# Substitutions in a minibinder against peptidyl-Lys metalloendopeptidase

The target was peptidyl-Lys metalloendopeptidase (MEP) from Thanatephorus cucumeris.

Target sequence: MIITAAFILSSALLALANRSLSLKVATLSANITDVDNFHVSATVYNTGSETLRLLRDPRSPLSNLATETFGIVNDKGTRAEFSGVKVRYSPQAVVKAGRPESFVELEPGESVTVEHDLAGVYNLTLTGIGAYTIDAANLFRIIEANGTRLLFFLCVCGTKI

Starting minibinder sequence: MEERELRRLLRLHKRAIRQAFRQYFGDPPIELEFNLPPEFREEIRKLLKKYSEYFPHIKLYYR

The two are predicted to dock like this:
């Protein structure tokens, strides 16, 4: 009984390791010197052993729409106000439409980088020039190879430079 | 809000609408909710109407 349960747990752990993502967020500068020039690159790495097909969900770093995808906090702990676009997104409708630009496919070890122009998306007037901590939404949706659409949560590290 | 900041927000939202149509073209996979002052709603409505003329099957929503 205990031996059987241990074997099943080991198999589940191996399955989870097959699907793994890592997120790196980088800026051109560690300090914002111009509130009108604020660019962030988000790189999503497939750190697992399976090829993954990801949705370019507009609330994830894989889409460069001006949505609330980042948390931006200055060195005084003040959060920059979001002033961009709110969206509603239907993963089912997107999968059914099947448009290539709605997806990105990553083989093991591959990555994709998305550039985000955050000037105007976040109001930096009150938080000002200086050092910022930036984190990103880390929810990614994958499509199963043999399914029509499935939603999965994958945990990734948001990193500030 | 200063006029320059309002115009930047308007350009941002117009860009987001164009990107959404290009990236998510098809039956309505995405709905947009605007966070603009009321005086810009007419200009946004004109842009949305223009896209619906090219993509009549796309339905857009706003606040």
């Amino acid at each position: 009984m205990i031996i059987t349960a241990a074997f099943i747990l080991s198999s589940a752990l191996l399955a989870l390791a097959n699907r793994s993502l890592s997120l790196k967020v980088a800026t051109l500068s560690a300090n914002i010197t111009d509130v009108d020039n604020f660019h962030v690159s988000a790189t999503v790495y497939n750190t697992g052993s399976e090829t993954l097909r990801l949705l370019r969900d507009p609330r994830s770093p894989l889409s460069n729409l001006a949505t609330e995808t980042f948390g931006i906090v200055n060195d005084k702990g003040t959060r920059a106000e979001f002033s961009g676009v709110k969206v509603r997104y239907s993963p089912q409708a997107v999968v059914k439409a099947g448009r290539p630009e709605s997806f990105v496919e990553l083989e093991p070890g591959e990555s994709v980088t998305v550039e985000h122009d955050l000037a105007g998306v976040y109001n930096l007037t009150l938080t000002g020039i200086g050092a910022y901590t930036i984190d990103a939404a880390n929810l990614f949706r994958i499509i199963e190879a043999n399914g029509t659409r499935l939603l999965f949560f994958l945990c990734v590290c948001g990193t500030k430079i | 809000m200063e006029e320059r900041e309002l115009r930047r927000l308007l350009r941002l939202h117009k860009r987001a609408i164009r990107q959404a149509f290009r990236q998510y073209f098809g039956d309505p996979p995405i709905e947009l909710e605007f966070n603009l002052p009321p005086e810009f709603r007419e200009e946004i409505r004109k842009l949305l109407k223009k896209y619906s003329e090219y993509f009549p099957h796309i339905k857009l929503y706003y606040r």

All structures and effects on binding were predicted by computation, and none was measured experimentally.

1. The F25Y+I30P+E33A candidate was a weaker predicted binder than the reference, meaning the best design so far, here the starting sequence. The substitutions added a hydroxyl in a binder loop, and put a proline into the first strand while removing a charge from it. Neither design could be placed reliably on the target, so no contacts explained the difference.

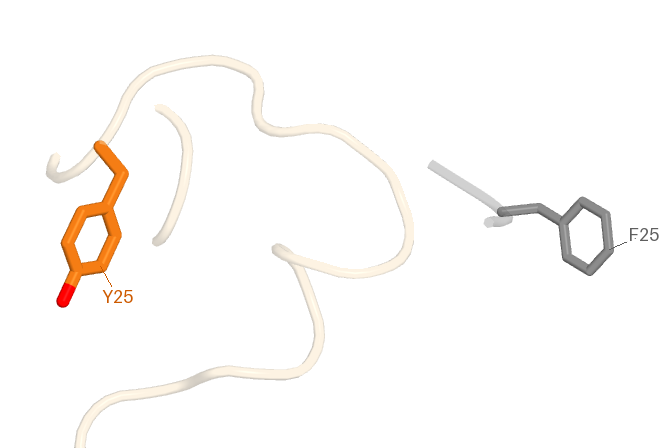
F25Y in superposed binders, with the old side chain gray and the new one orange; target residues, blue in close-ups, are too distant to be drawn. Dashes in these pictures mark polar contacts in a single prediction; the description keeps to bonds found in a majority of the models.

2. Next came L12T+Q23E+L32P, which hurt predicted binding. The binder's first helix became more polar, and Leu32 in its first strand became proline, which lacks the backbone NH used in strand pairing. With no dependable model of either complex, the cause remained open.

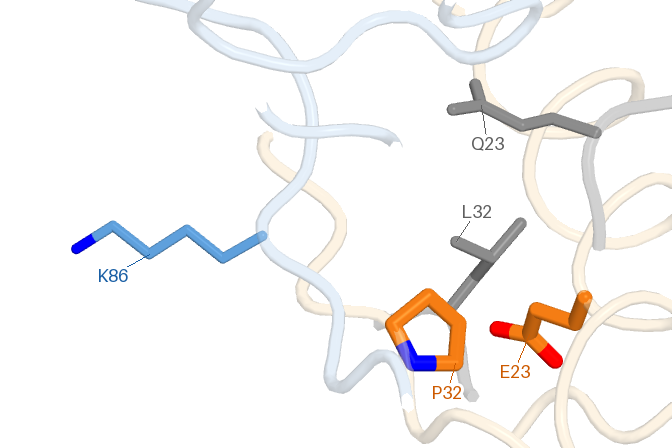
Q23E and L32P in superposed binders, with target Lys86.

3. L12Y+Q19I+L32Q was predicted to disfavor complex formation. It put an aromatic ring and a branched hydrophobic side chain on the binder's first helix, and a polar amide on its first strand. The binding mode was again too uncertain to interpret.

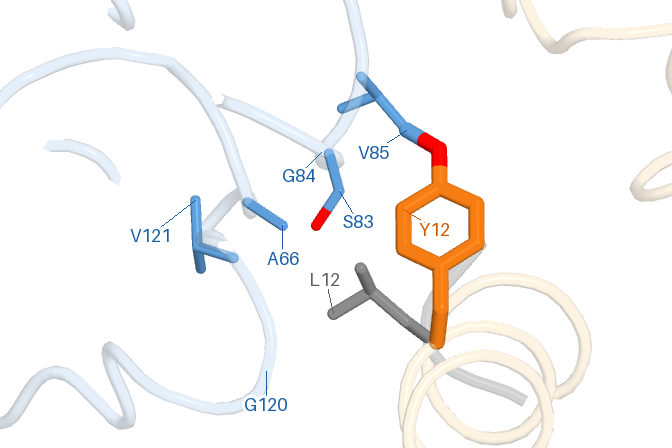
L12Y with target Ala66, Ser83, Gly84, Val85, Gly120 and Val121.

4. Set against the reference, R15N+Y24V was a weaker binder in the model. Both substitutions shortened side chains on the binder's first helix, removing a positive charge and an aromatic ring. There were no trustworthy contacts to show which mattered.

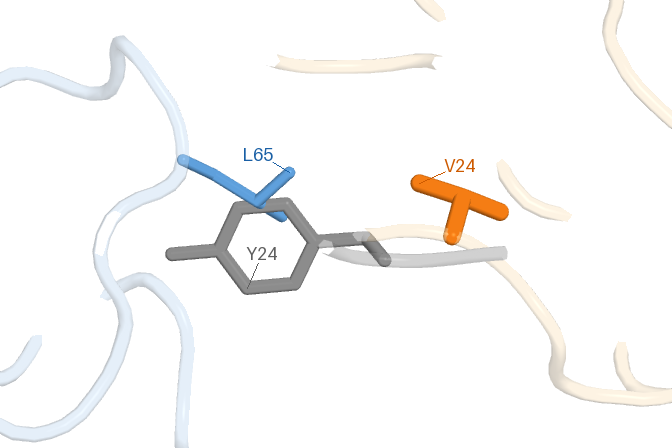
Y24V in superposed binders, with target Leu65.

5. The next candidate carried R15L+A20N+N35R. It lowered predicted binding. The binder's first helix lost an arginine and gained an amide at position 20, while a loop gained an arginine. It still had no well-defined position on the target, and the starting design remained the reference.

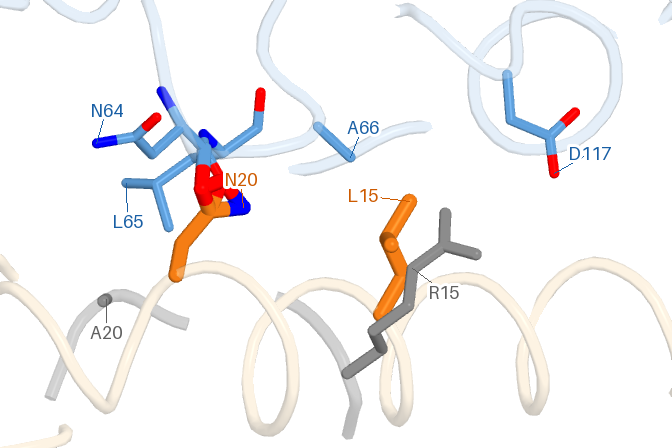
R15L and A20N with target Asn64, Leu65, Ala66 and Asp117.

6. L12N+L32A was expected to disfavor complex formation. Replacing two binder leucines removed hydrophobic surface that might have served folding or binding, but the models were too uncertain to support either explanation.

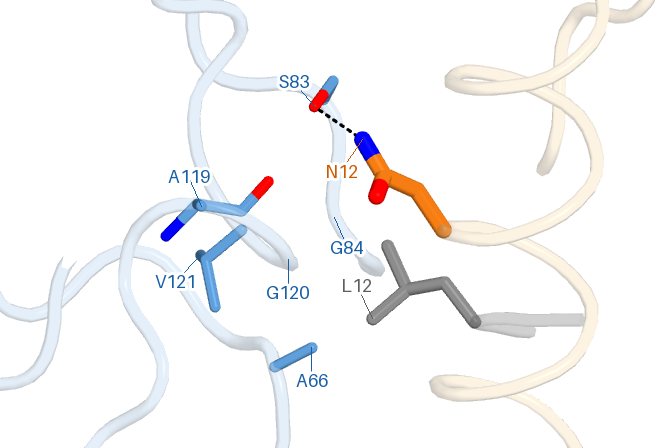
L12N with target Ala66, Ser83, Gly84, Ala119, Gly120 and Val121.

7. The H13Y+L32I candidate was a far stronger predicted binder than the reference and replaced it. For the first time the binder took up a well-defined position, with Tyr13 from its first helix and Ile32 from its first strand both resting against target Val85. The larger ring and the β-branched isoleucine, which suits strands, plausibly helped enclose this hydrophobic side chain. Their separate contributions were not resolved.

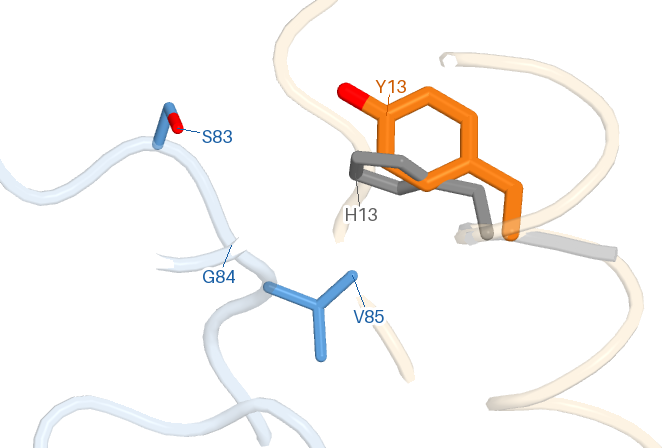
H13Y with target Ser83, Gly84 and Val85.

8. Q19H+F25L+E31S followed, and it hurt predicted binding severely. In the reference, binder Gln19 hydrogen-bonded to the backbone of target Asn64, and binder Phe25 lay against target Arg99 and Glu101. Binder Glu31 packed against target Arg88 and shared a backbone hydrogen bond with it. The candidate could not be placed reliably, perhaps because three separate parts of the interface were disturbed together.

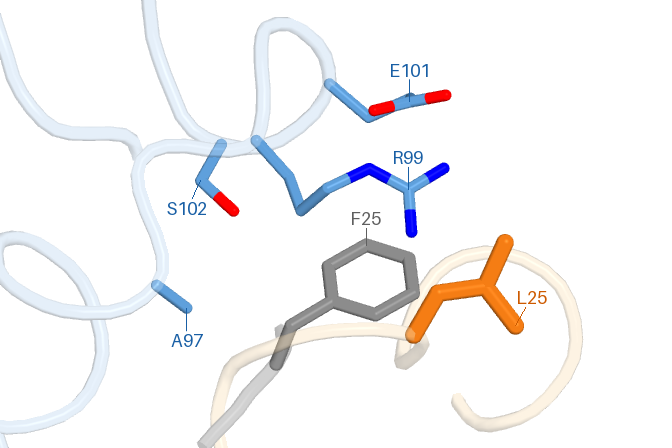
F25L in superposed binders, with target Ala97, Arg99, Glu101 and Ser102.

9. F25V+F34M was computed to disfavor complex formation strongly. It removed two binder rings: Phe25, which had met target Arg99 and Glu101, and Phe34, which had helped cover target Val85. No credible binding mode remained. A flexible methionine may have covered the valine less well, although its effect could not be separated from that of F25V.

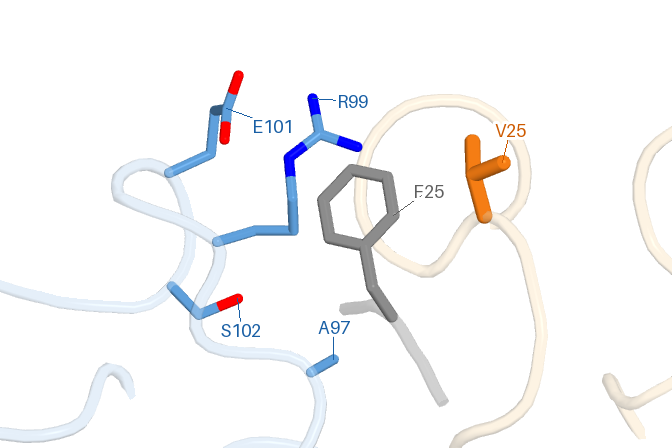
F25V in superposed binders, with target Ala97, Arg99, Glu101 and Ser102.

10. Compared with the reference, Y13H+P29W was a far weaker predicted binder, with no settled position on the target. Binder Tyr13 had contacted target Val85, and the backbone of binder Pro29 had hydrogen-bonded to that of target Ser90. The result was consistent with a need for tyrosine at position 13, but replacing a rigid loop proline with bulky tryptophan could also have caused it.

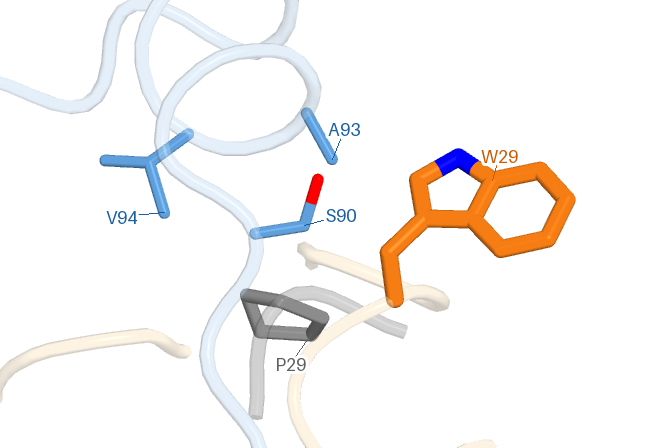
P29W with target Ser90, Ala93 and Val94.

11. The next set was R15I+A16G+R22K. It sharply reduced predicted binding and left the complex undefined. Binder Arg15 had formed a salt bridge with target Asp117 and a hydrogen bond to its backbone, neither of which an isoleucine side chain could supply. Binder Ala16 had sat against target Val85, whereas binder Arg22 had only grazed target Glu101. Glycine at position 16 may have both left a gap beside the valine and loosened the helix.

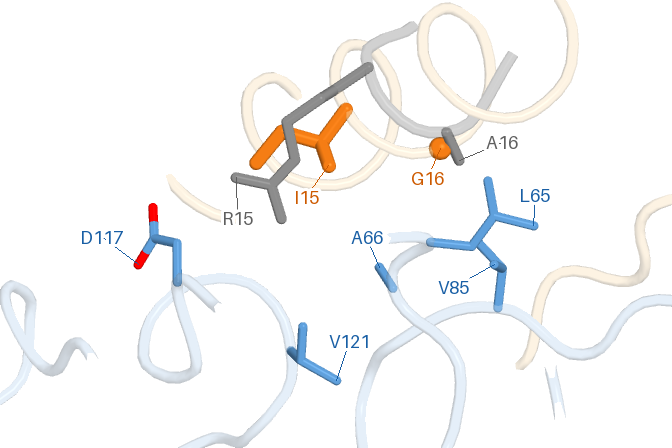
R15I and A16G with target Leu65, Ala66, Val85, Asp117 and Val121.

12. G26M+F34Y+R63D was predicted to disfavor complex formation heavily. In the reference, binder Gly26 had brushed target Ala93 and Ala97, binder Phe34 had leaned on target Val85, and binder Arg63 had made no lasting contact. The candidate's placement was unreliable. A hydroxyl near the hydrophobic cluster or a long side chain in the loop could have been responsible.

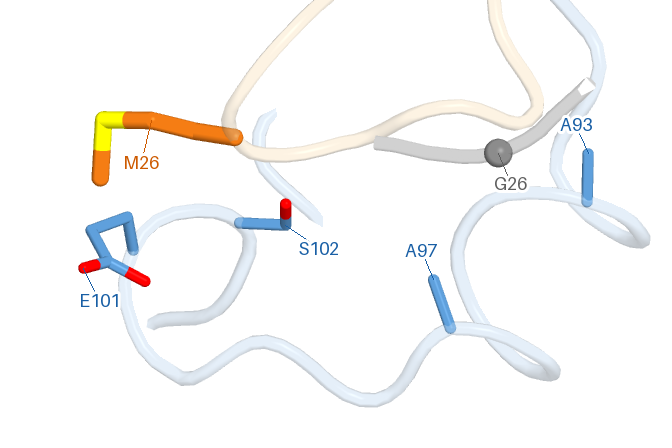
G26M in superposed binders, with target Ala93, Ala97, Glu101 and Ser102.

13. The A20L+D27S+P28E candidate was about equivalent to the reference in predicted binding and was not kept. Binder Leu20 packed against target Leu65 and Val87, where alanine had hardly reached the leucine. Binder Ser27 settled against target Ala93 and Val94, extending the aspartate's faint contact, while position 28 stayed marginal. Elsewhere, binder Arg22 gained a backbone hydrogen bond to target Arg99, and binder Tyr24 reached target Val94 but lost its hydrogen bond to target Ser63. Binder Gln19 also let go of target Asn64. The gains and losses apparently cancelled.

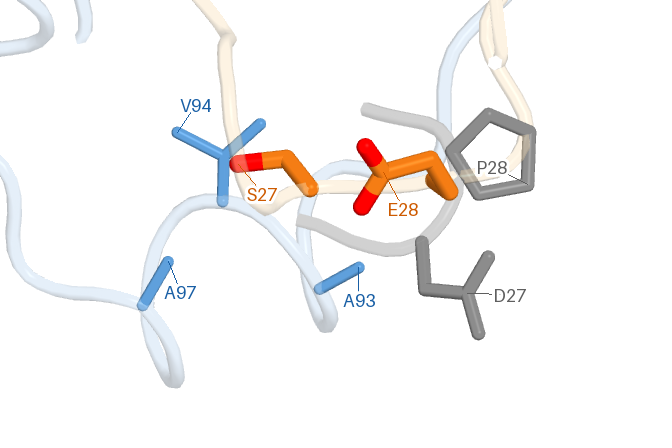
D27S and P28E with target Ala93, Val94 and Ala97.

14. I30V+I32P was examined next. It greatly weakened predicted binding, and no dependable complex emerged. Binder Ile30 had rested on target Pro58 and Val87, and binder Ile32 on target Val85. Besides reducing this hydrophobic contact, the pair introduced a proline that probably distorted the binder strand beside its backbone bond to target Arg88.

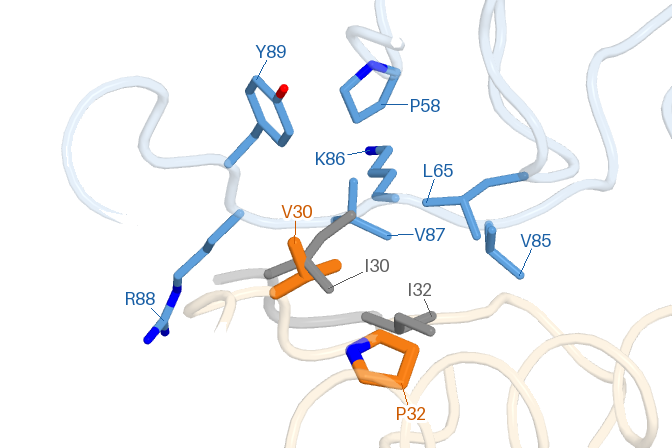
I30V and I32P with target Pro58, Leu65 and Val85 through Tyr89.

15. L12I+F25G+Y61R was predicted to favor complex formation, and the candidate became the reference. Binder Leu12 had skimmed several target residues, whereas Ile12 sat firmly against target Gly120 and Val121. Binder Gly25 kept only a faint contact with target Arg99. Binder Arg61, replacing a tyrosine with no stable contact, brought a like charge near target Arg88.

The surrounding interface also shifted. Binder Arg22 and Gln23 gained hydrogen bonds to target Arg99 and Ser63, respectively, and binder Tyr24 exchanged target Tyr89 for Val94. Binder Pro29 lost its backbone bond to target Ser90, and binder Ile30 left target Pro58. Closer helix packing and a more flexible turn may have outweighed the losses, but no substitution was tested alone.

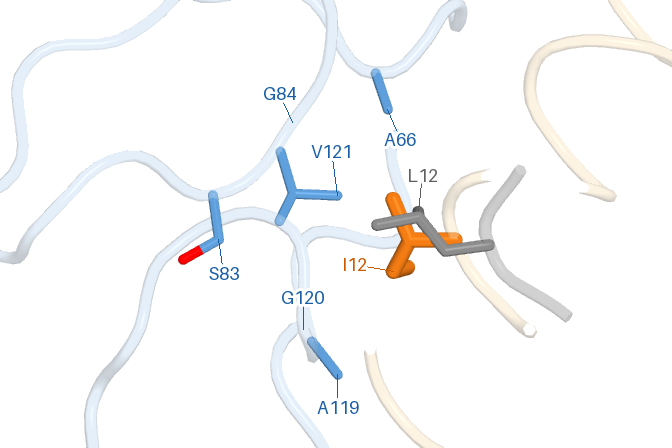
L12I with target Ala66, Ser83, Gly84, Ala119, Gly120 and Val121.

16. Set against the reference, Q23L+G26T+P28E was a stronger predicted binder and was carried forward. Binder Leu23 gave up the glutamine's hydrogen bonds to target Arg56 and Ser63 for hydrophobic contact with target Leu65, keeping a backbone bond to target Ser102. Binder Thr26 covered target Ala93 and Val94, where glycine had made no lasting contact. Binder Pro28 had occupied that patch, and Glu28 now lay against target Ser90 and Ala93.

Binder Arg8 gained a salt bridge with target Asp36 and contact with target Ala119, and binder Tyr13 hydrogen-bonded to the backbone of target Ser83. Binder Arg15 lost its polar bonds to target Asp117, and binder Gln19 its packing against target Asn64. Better coverage of nonpolar target surface was a plausible reason for the net gain.

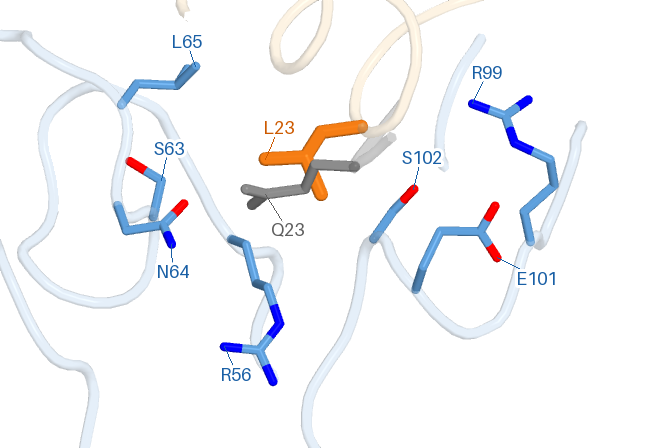
Q23L with target Arg56, Ser63, Asn64, Leu65, Arg99, Glu101 and Ser102.

17. Then came G25E+E31H, which hurt predicted binding severely and left no reliable placement. The backbone of binder Gly25 had hydrogen-bonded to target Arg99, and binder Glu31 had held target Arg88 through both a backbone bond and a salt bridge. Histidine could not replace that negative charge, and glutamate may have resisted a turn geometry open to glycine. Either could have accounted for the loss.

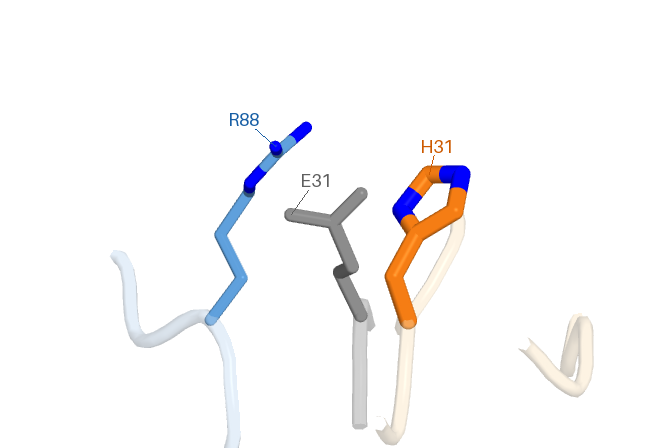
E31H with target Arg88.

The best design overall was candidate 16, predicted to bind far better than the start and modelled with a well-defined interface. It carried L12I+H13Y+Q23L+F25G+G26T+P28E+L32I+Y61R, accumulated from candidates 7, 15 and 16.

Final sequence: MEERELRRLLRIYKRAIRQAFRLYGTDEPIEIEFNLPPEFREEIRKLLKKYSEYFPHIKLRYR

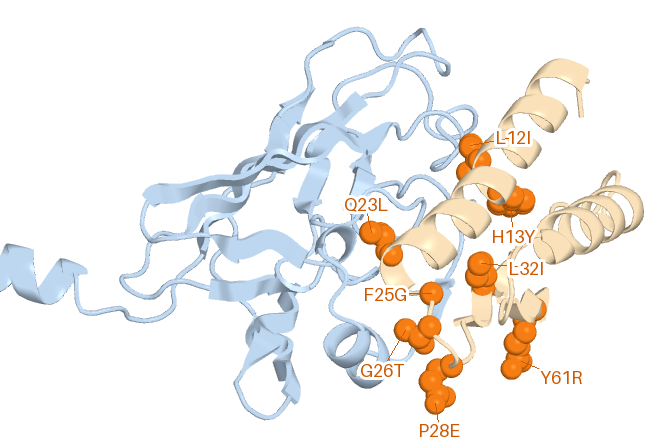
The final complex, with the target pale blue, the binder pale orange and the side chains that differ from the start as orange spheres.

Because substitutions always came in groups, the target's preferences at single positions were inferred. Above all, the predictions favored a hydrophobic cluster around target Val85, built from binder Tyr13, a small Ala16, a β-branched Ile32 and an aromatic Phe34. Every candidate that altered this cluster after it formed fared far worse. Nonpolar packing extended to either side, with binder Ile12 on target Gly120 and Val121, and binder Leu23 on target Leu65. Binder Tyr24 lay among target Pro58, Leu65, Val87, Tyr89 and Val94 and hydrogen-bonded to the backbone of target Arg56.

The predictions also favored a regular binder strand, with Glu31 and Glu33 pairing their backbones with target Arg88 and Lys86. Complementary charges sat at binder Glu31, facing target Arg88, and binder Arg8, facing target Asp36. The preferred binder loop had glycine at position 25 and a compact threonine at 26 against target Ala93 and Val94.

Changes to avoid, judged by the weaker predicted binders, were proline in the binder's first strand, glycine at 16, smaller or more polar residues around target Val85, and loss of the acid at 31. Binder Arg61 and Arg63 remained near the like charges of target Arg88 and Lys86, an arrangement the predictions tolerated but never showed to be useful.